Target, the glycosyl hydrolase family 38 C-terminal beta sandwich domain-containing protein of a Chloroflexota bacterium (possibly a single domain of it): MSLVLCSSAHVVVDTIKQAEDGNGLIVRMYEAYGQRGPVTLAFARPIRRAILCNLIEENGEDLRTEGKSLTLSLTPYQLRSLRVELL

Starting design, a 75-residue minibinder: MLRRILRRLARNPEVRRVLSAGARGPARRAALLLRVLDRDYRPDLRRAYREVRKRGANTDAEAFAELVRLLREAQ

Folding the sequences together gives this model.
């Protein structure tokens, strides 16, 4: 399993698992300290596609990626789920 | 249908522990509960999530908060 590095001390990457439909990884994270702001996740391999999804893994908005990294914003105590396809 | 699903989930010892124990903060509790449900009760989770969204929960946070409330009522 590829390592995911998180740029923010106030964000916990809780779950990294294979998506239920076999398409990509599901990454779940939450903001733990009541803070707001951007977080960058860095993966061990280049990102082909990153998508915000809901908690039952249904796809929503695509996220912009740069090589092995993506950035998103979290609000206080927010739980976010992503689908990430690596090259 | 939702009531039956909720009663089944609420009887699971791990679910009951997460709901009643002092997990730190609501986000951590949500993450722990979701991990249990996703691992062991995926079809029930999907069905319950869709039902609470139909009832007016417009975000994951709202849907999950409503699910937790309903699970506590079902205990």
């Amino acid at each position: 399993m590829s390592l995911v590095l998180c740029s923010s001390a106030h964000v916990v990457v809780d779950t990294i698992k294979q998506a239920e439909d076999g398409n990509g990884l599901i990454v779940r994270m939450y903001e733990a300290y009541g803070q707001r702001g951007p977080v960058t996740l860095a993966f061990a391999r280049p990102i082909r596609r990153a998508i915000l999804c809901n908690l039952i893994e249904e796809n929503g908005e695509d996220l912009r990626t740069e090589g092995k990294s993506l950035t998103l914003s979290l609000t206080p105590y927010q739980l976010r789920s992503l689908r990430v396809e690596l090259l | 249908m939702l009531r039956r699903i909720l009663r089944r989930l609420a009887r699971n010892p791990e679910v009951r522990r997460v709901l009643s124990a002092g997990a730190r903060g609501p986000a951590r509790r949500a993450a722990l509960l979701l991990r249990v449900l996703d691992r062991d009760y995926r079809p029930d989770l999907r069905r319950a999530y869709r039902e609470v969204r139909k009832r007016g929960a417009n975000t994951d946070a709202e849907a999950f908060a409503e699910l937790v409330r309903l699970l506590r009522e079902a205990q």

The site on the target comprised strand residues D14, T15, K17, R28, Y30, E31, C53, N54 and L79, and loop residues E20, L55, I56, E57, E58 and Y77. The binder faced it with helices 3, 4 and 5. All structures were computed, and every effect on binding is a prediction drawn from them, not a measurement. Each variant was made from and compared with the reference, meaning the best design up to that point, initially the starting design.

## Variant 1: A31H

Binder A31, in helix 3, packed against target D14 and Y30. Swapped into the reference, A31H was predicted to impair binding. The histidine hydrogen-bonded to target D14 and also reached M29 and L79. Elsewhere, binder A61 met target L79, while binder A27 lost target Y77. The ring may have been too bulky for this close approach, shifting the helix.

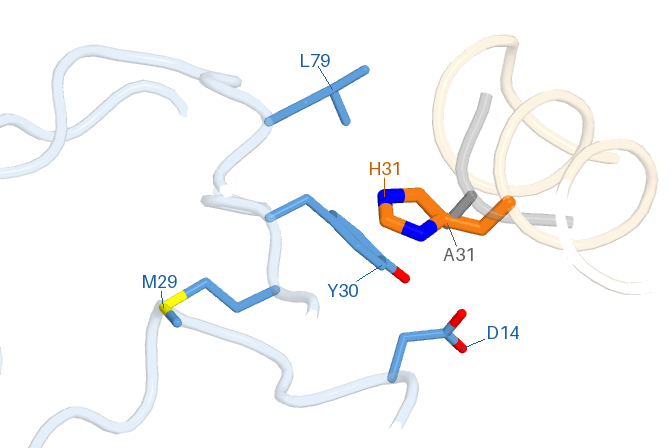
Close-up of A31H with target D14, M29, Y30 and L79, showing the old side chain in gray, the new one in orange and target residues in blue. The close-ups each come from a single predicted structure, whose polar contacts are dashed; a bond that most other predictions lack is treated as absent in the text.

## Variant 2: Y49Q

Binder Y49, in helix 4, lay against target N54, L55 and I56. Y49Q was predicted to be a major setback, and the variant could not be placed on the target with confidence. A smaller, polar glutamine would probably cover this largely hydrophobic loop segment poorly.

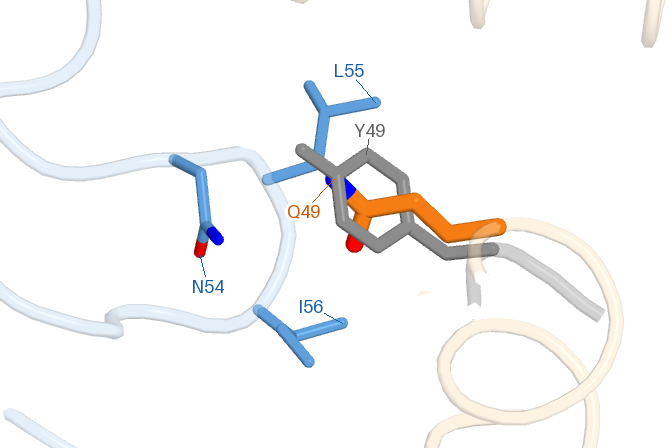
Close-up of Y49Q with target N54, L55 and I56.

## Variant 3: R42Y

Binder R42, in helix 4, touched target E20, I56 and E57, hydrogen-bonded to the I56 backbone and sat near the like-charged target R28. The R42Y variant was predicted to engage the target about as strongly as the reference did. Tyrosine lost E57 but kept the E20 and I56 contacts, including the hydrogen bond, suggesting that a positive charge was dispensable here.

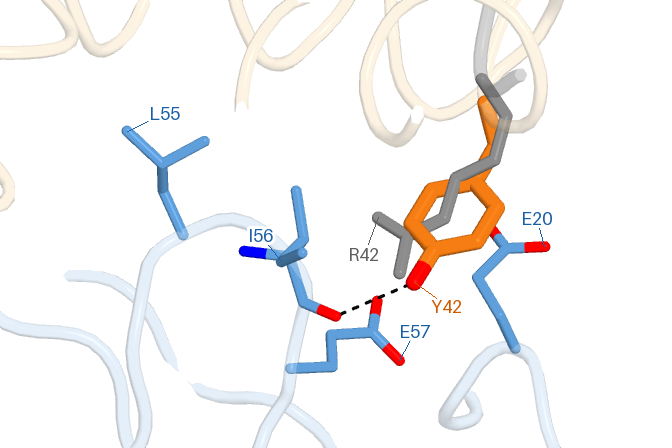
Close-up of R42Y with target E20, L55, I56 and E57.

## Variant 4: F64W

Binder F64, in helix 5, rested on target L55. With F64W, predicted affinity rose, and this variant became the reference. Tryptophan rested on the same leucine, and binder D38 gained packing against target R28. The helices may have settled differently, but the contacts gave no clear explanation.

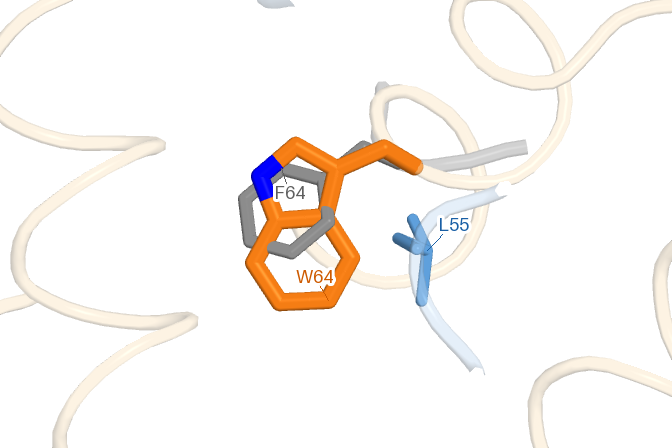
Close-up of F64W with target L55.

## Variant 5: D38S

Binder D38, in helix 3, formed salt bridges with target K17 and R28, packed against the latter and lay near the like-charged E57. The D38S variant's modelled grip on the target was looser than before. Serine only grazed target R28, and binder L45 lost target L55. The likely cause was removal of the negative charge that paired with the target's basic residues.

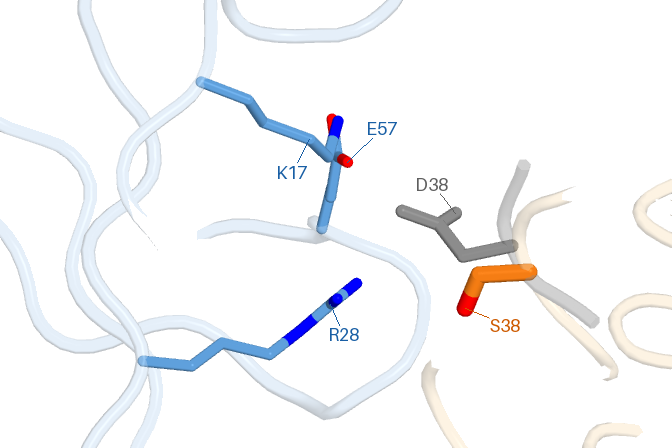
Close-up of D38S with target K17, R28 and E57.

## Variant 6: R28F

The binder's own R28, in helix 3, packed against target Y30. Introducing R28F weakened predicted binding. Phenylalanine still met Y30, but packing was lost between binder D38 and target R28, and between binder L45 and target L55. A rigid ring in place of a flexible chain may have disturbed how the binder sat.

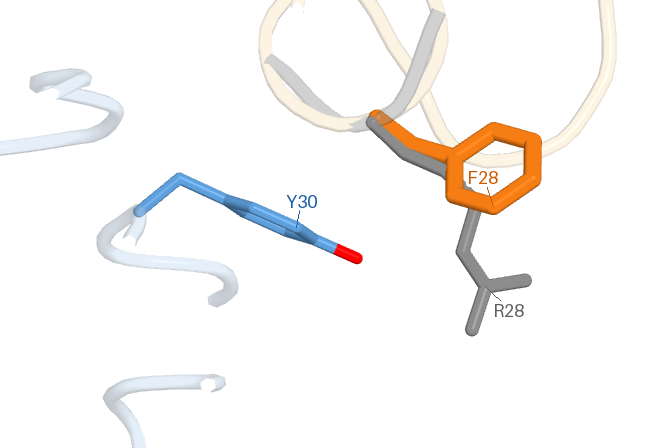
Close-up of binder R28F with target Y30.

## Variant 7: R35K

Binder R35, in helix 3, made a salt bridge with target D14 and a hydrogen bond to its backbone. R35K was likely a wash for predicted binding, and the reference stood. Lysine preserved both interactions and also packed against D14, so either long, basic side chain appeared to serve.

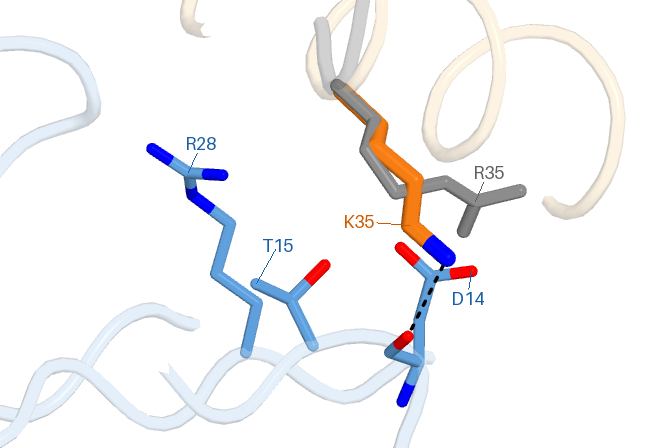
Close-up of R35K with target D14, T15 and R28.

## Variant 8: A74R

Binder A74, near the end of helix 5, had no consistent contact with the target. The A74R variant was predicted to engage the target more strongly than the reference did, and replaced it, so that W64 and R74 were both carried forward. The arginine made no consistent contact either, leaving the gain unexplained by the interface.

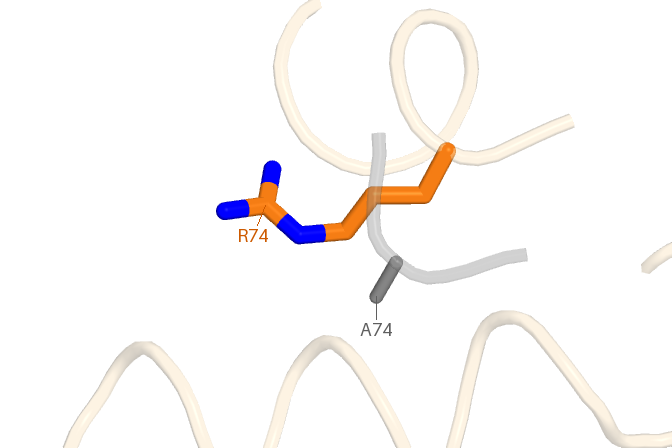
Close-up of A74R, with no target residue near enough to draw.

## Variant 9: R42N

In this reference, binder R42 packed against target E20 and E57, formed a salt bridge with E57, hydrogen-bonded to the I56 backbone and lay near the like-charged K17. With R42N, predicted affinity fell sharply, and no reliable binding arrangement emerged. Since tyrosine had been tolerated, the lost charge was an unlikely sole cause. Asparagine may be too short and polar to pack here, and it also favors helices poorly.

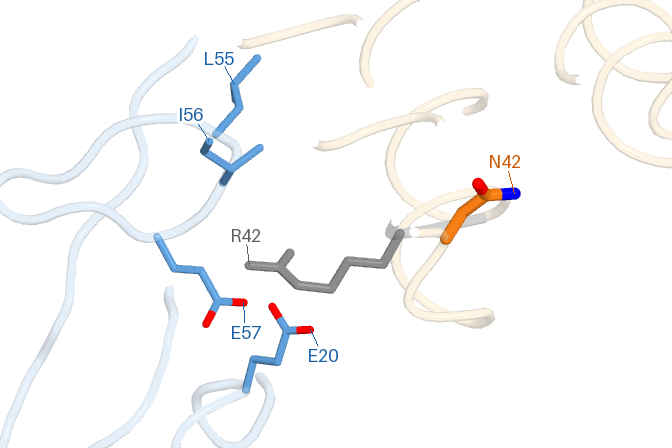
Close-up of R42N with target E20, L55, I56 and E57.

## Variant 10: D38T

Binder D38 paired with target K17 and R28, with the acidic E20 and E57 nearby. The D38T variant's computed grip was far looser than before. Threonine merely brushed target R28 and L55 and, like serine, could form no salt bridge. Its branched side chain, awkward in a helix, may have added to the cost.

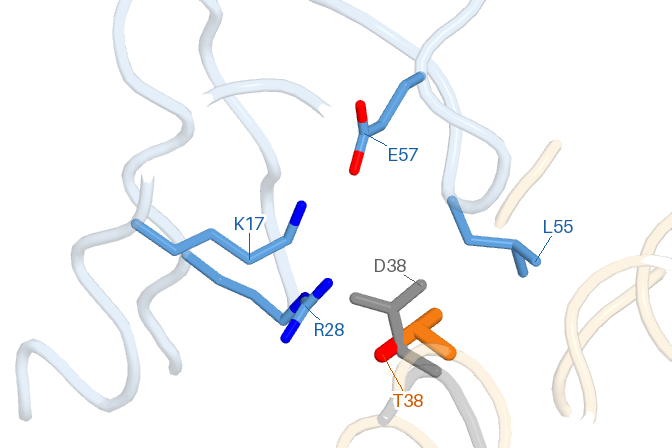
Close-up of D38T with target K17, R28, L55 and E57.

## Variant 11: W64F

Binder W64 packed against target L55. Swapped into the reference, W64F, which restored the starting residue, impaired predicted binding. Phenylalanine touched the same leucine, so the contacts did not distinguish the rings, but the preference for tryptophan over phenylalanine held with R74 present.

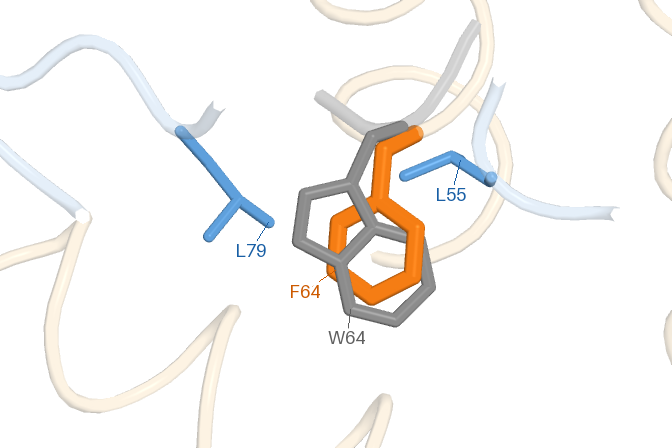
Close-up of W64F with target L55 and L79.

## Variant 12: W64M

Binder W64, whose packing partner was target L55, was next changed to methionine. W64M was predicted to be a large improvement, and the variant became the reference, carrying M64 and R74. Methionine packed against both target L55 and L79, and binder A30 also gained contact with L79. A flexible, unbranched hydrophobic chain probably fitted between these leucines better than either ring, letting helix 3 settle against the target too.

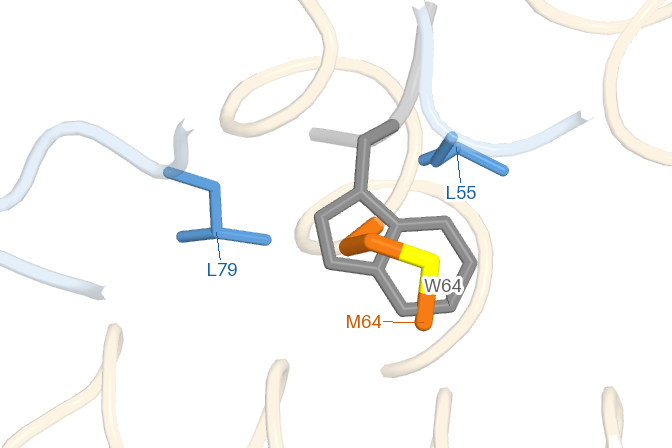
Close-up of W64M with target L55 and L79.

## Variant 13: R3E

Binder R3, in helix 1, made no lasting contact with the target. The R3E variant was expected to bind about as strongly as the reference did and was not kept. Glutamate likewise stayed clear of the target, which probably explained why reversing the charge mattered little.

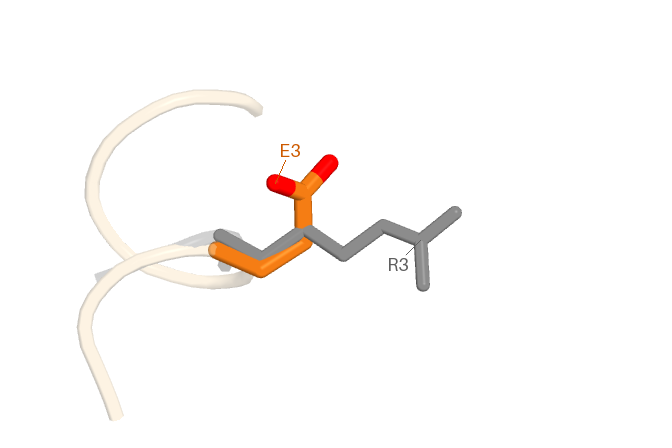
Close-up of R3E, with no target residue near enough to draw.

## Variant 14: R7E

Binder R7, a turn further along helix 1, also lacked a regular partner on the target. With R7E, predicted affinity stayed about where it was, and the reference was retained. Glutamate gained no partner, consistent with this part of the helix lying outside the interface.

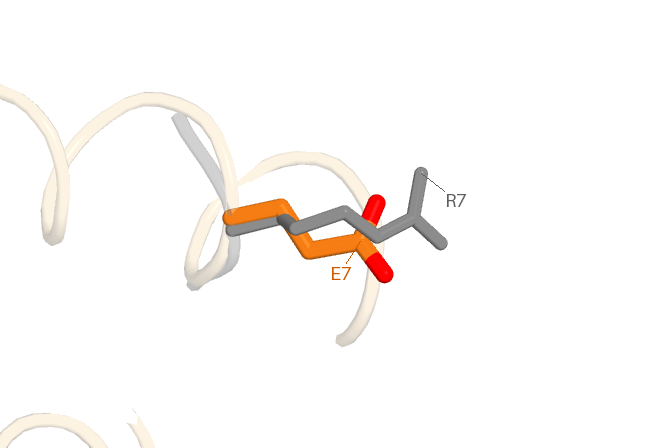
Close-up of R7E, with no target residue near enough to draw.

## Variant 15: L45F

Binder L45, in helix 4, packed against target L55. The L45F variant's modelled grip was looser than before. Phenylalanine reached target I56 as well as L55, but binder R42 no longer packed against target E57. The larger ring may have crowded the loop at its neighbor's expense.

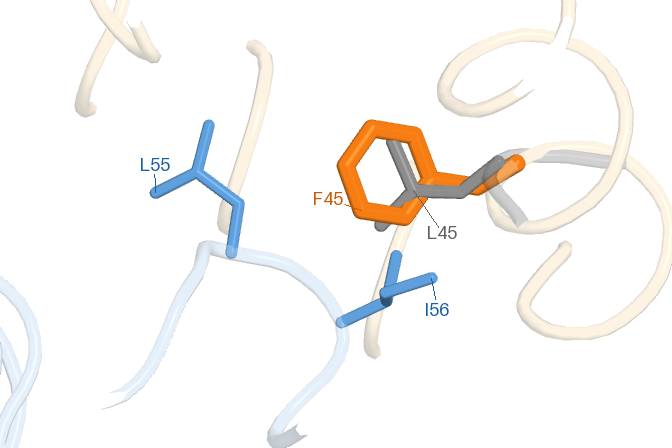
Close-up of L45F with target L55 and I56.

## Variant 16: R42L

Binder R42 touched target E20, bonded to the I56 backbone and paired with E57, while lying near the positive charges of target K17 and R28. Introducing R42L left predicted binding essentially unaltered, and it was not adopted. Leucine kept only the packing against E20. Relief of charge repulsion may have offset the lost polar bonds, provided the side chain had enough nonpolar surface, as leucine and tyrosine did and asparagine did not.

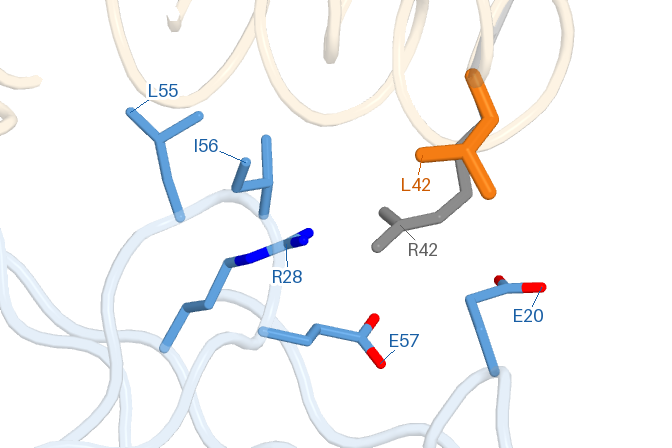
Close-up of R42L with target E20, R28, L55, I56 and E57.

## Variant 17: R46K

Binder R46, in helix 4, lay against target I56 and hydrogen-bonded to its backbone. R46K was predicted to be a wash, leaving the reference in place. Lysine kept the packing without the hydrogen bond, while binder R42 gained a salt bridge with target E20. Either the hydrogen bond contributed little or the new pairing compensated for it.

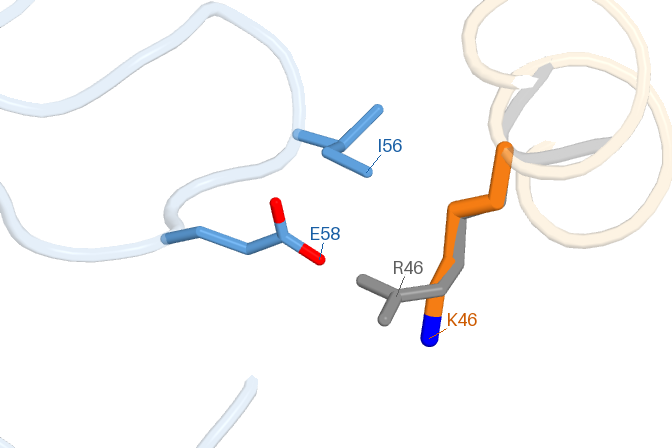
Close-up of R46K with target I56 and E58.

## Variant 18: A61N

Binder A61, in helix 5, only skimmed target Y77 and L79. The A61N variant was predicted to engage the target about as strongly as the reference did and was not carried forward. Asparagine hydrogen-bonded to the backbone of target Y77 and L79 and packed against Q78 and L79. Binder R42 gained packing on target I56, but binder A30 lost target L79. That loss, and the cost of stripping water from an amide, may have cancelled the gains.

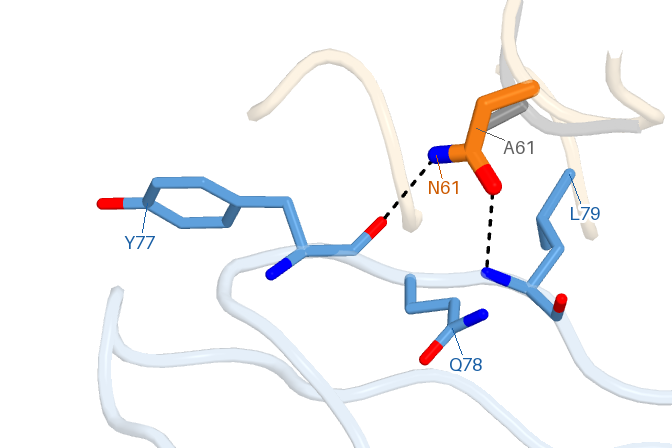
Close-up of A61N with target Y77, Q78 and L79.

## Variant 19: Y49M

Binder Y49 covered target N54, L55 and I56. With Y49M, predicted affinity fell. Methionine held L55 and I56 but lost N54, and the variant ranked lower despite new packing of binder R42 on target I56 and a salt bridge from binder R53 to target E58. The drop was milder than with glutamine, suggesting that hydrophobic character helped here and that tyrosine's broad ring helped further.

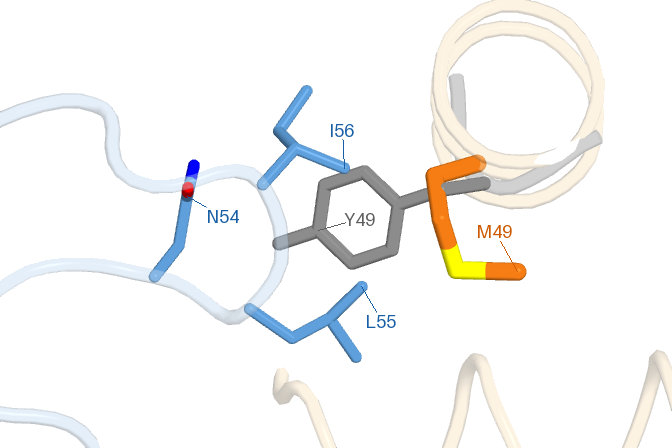
Close-up of Y49M with target N54, L55 and I56.

## Final design and target preferences

The best design overall was variant 12, which differed from the start by F64M/A74R. It was predicted to bind far better than the starting design, and its interface was modelled with confidence.

Final sequence: MLRRILRRLARNPEVRRVLSAGARGPARRAALLLRVLDRDYRPDLRRAYREVRKRGANTDAEAMAELVRLLRERQ

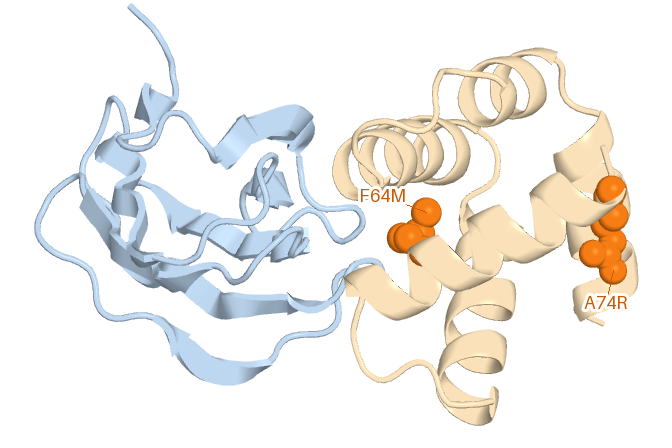
The final complex, with the target in pale blue, the binder in pale orange and the side chains changed by F64M/A74R as orange spheres.

The predictions favored hydrophobic cover for target L55, I56 and L79, with shape mattering more than size. On the binder, this meant tyrosine at 49, leucine over phenylalanine at 45, and methionine over either ring tested at 64. Around target Y30, they favored a small alanine at binder position 31 and arginine over phenylalanine at 28.

Among charged contacts, the predictions favored aspartate at binder position 38, facing target K17 and R28. Arginine and lysine served about equally at 35, opposite target D14, and at 46, against target I56. Position 42 accepted arginine, tyrosine or leucine. Away from the interface, arginine at 74 was favored for reasons the contacts did not reveal, while charge reversal at 3 or 7 made little difference.

The predictions argued most strongly against glutamine at 49, asparagine at 42 and loss of the acid at 38, particularly to threonine. They also cautioned against adding contacts for their own sake: new ones at binder positions 31, 45 and 61 came with losses elsewhere and brought no predicted gain.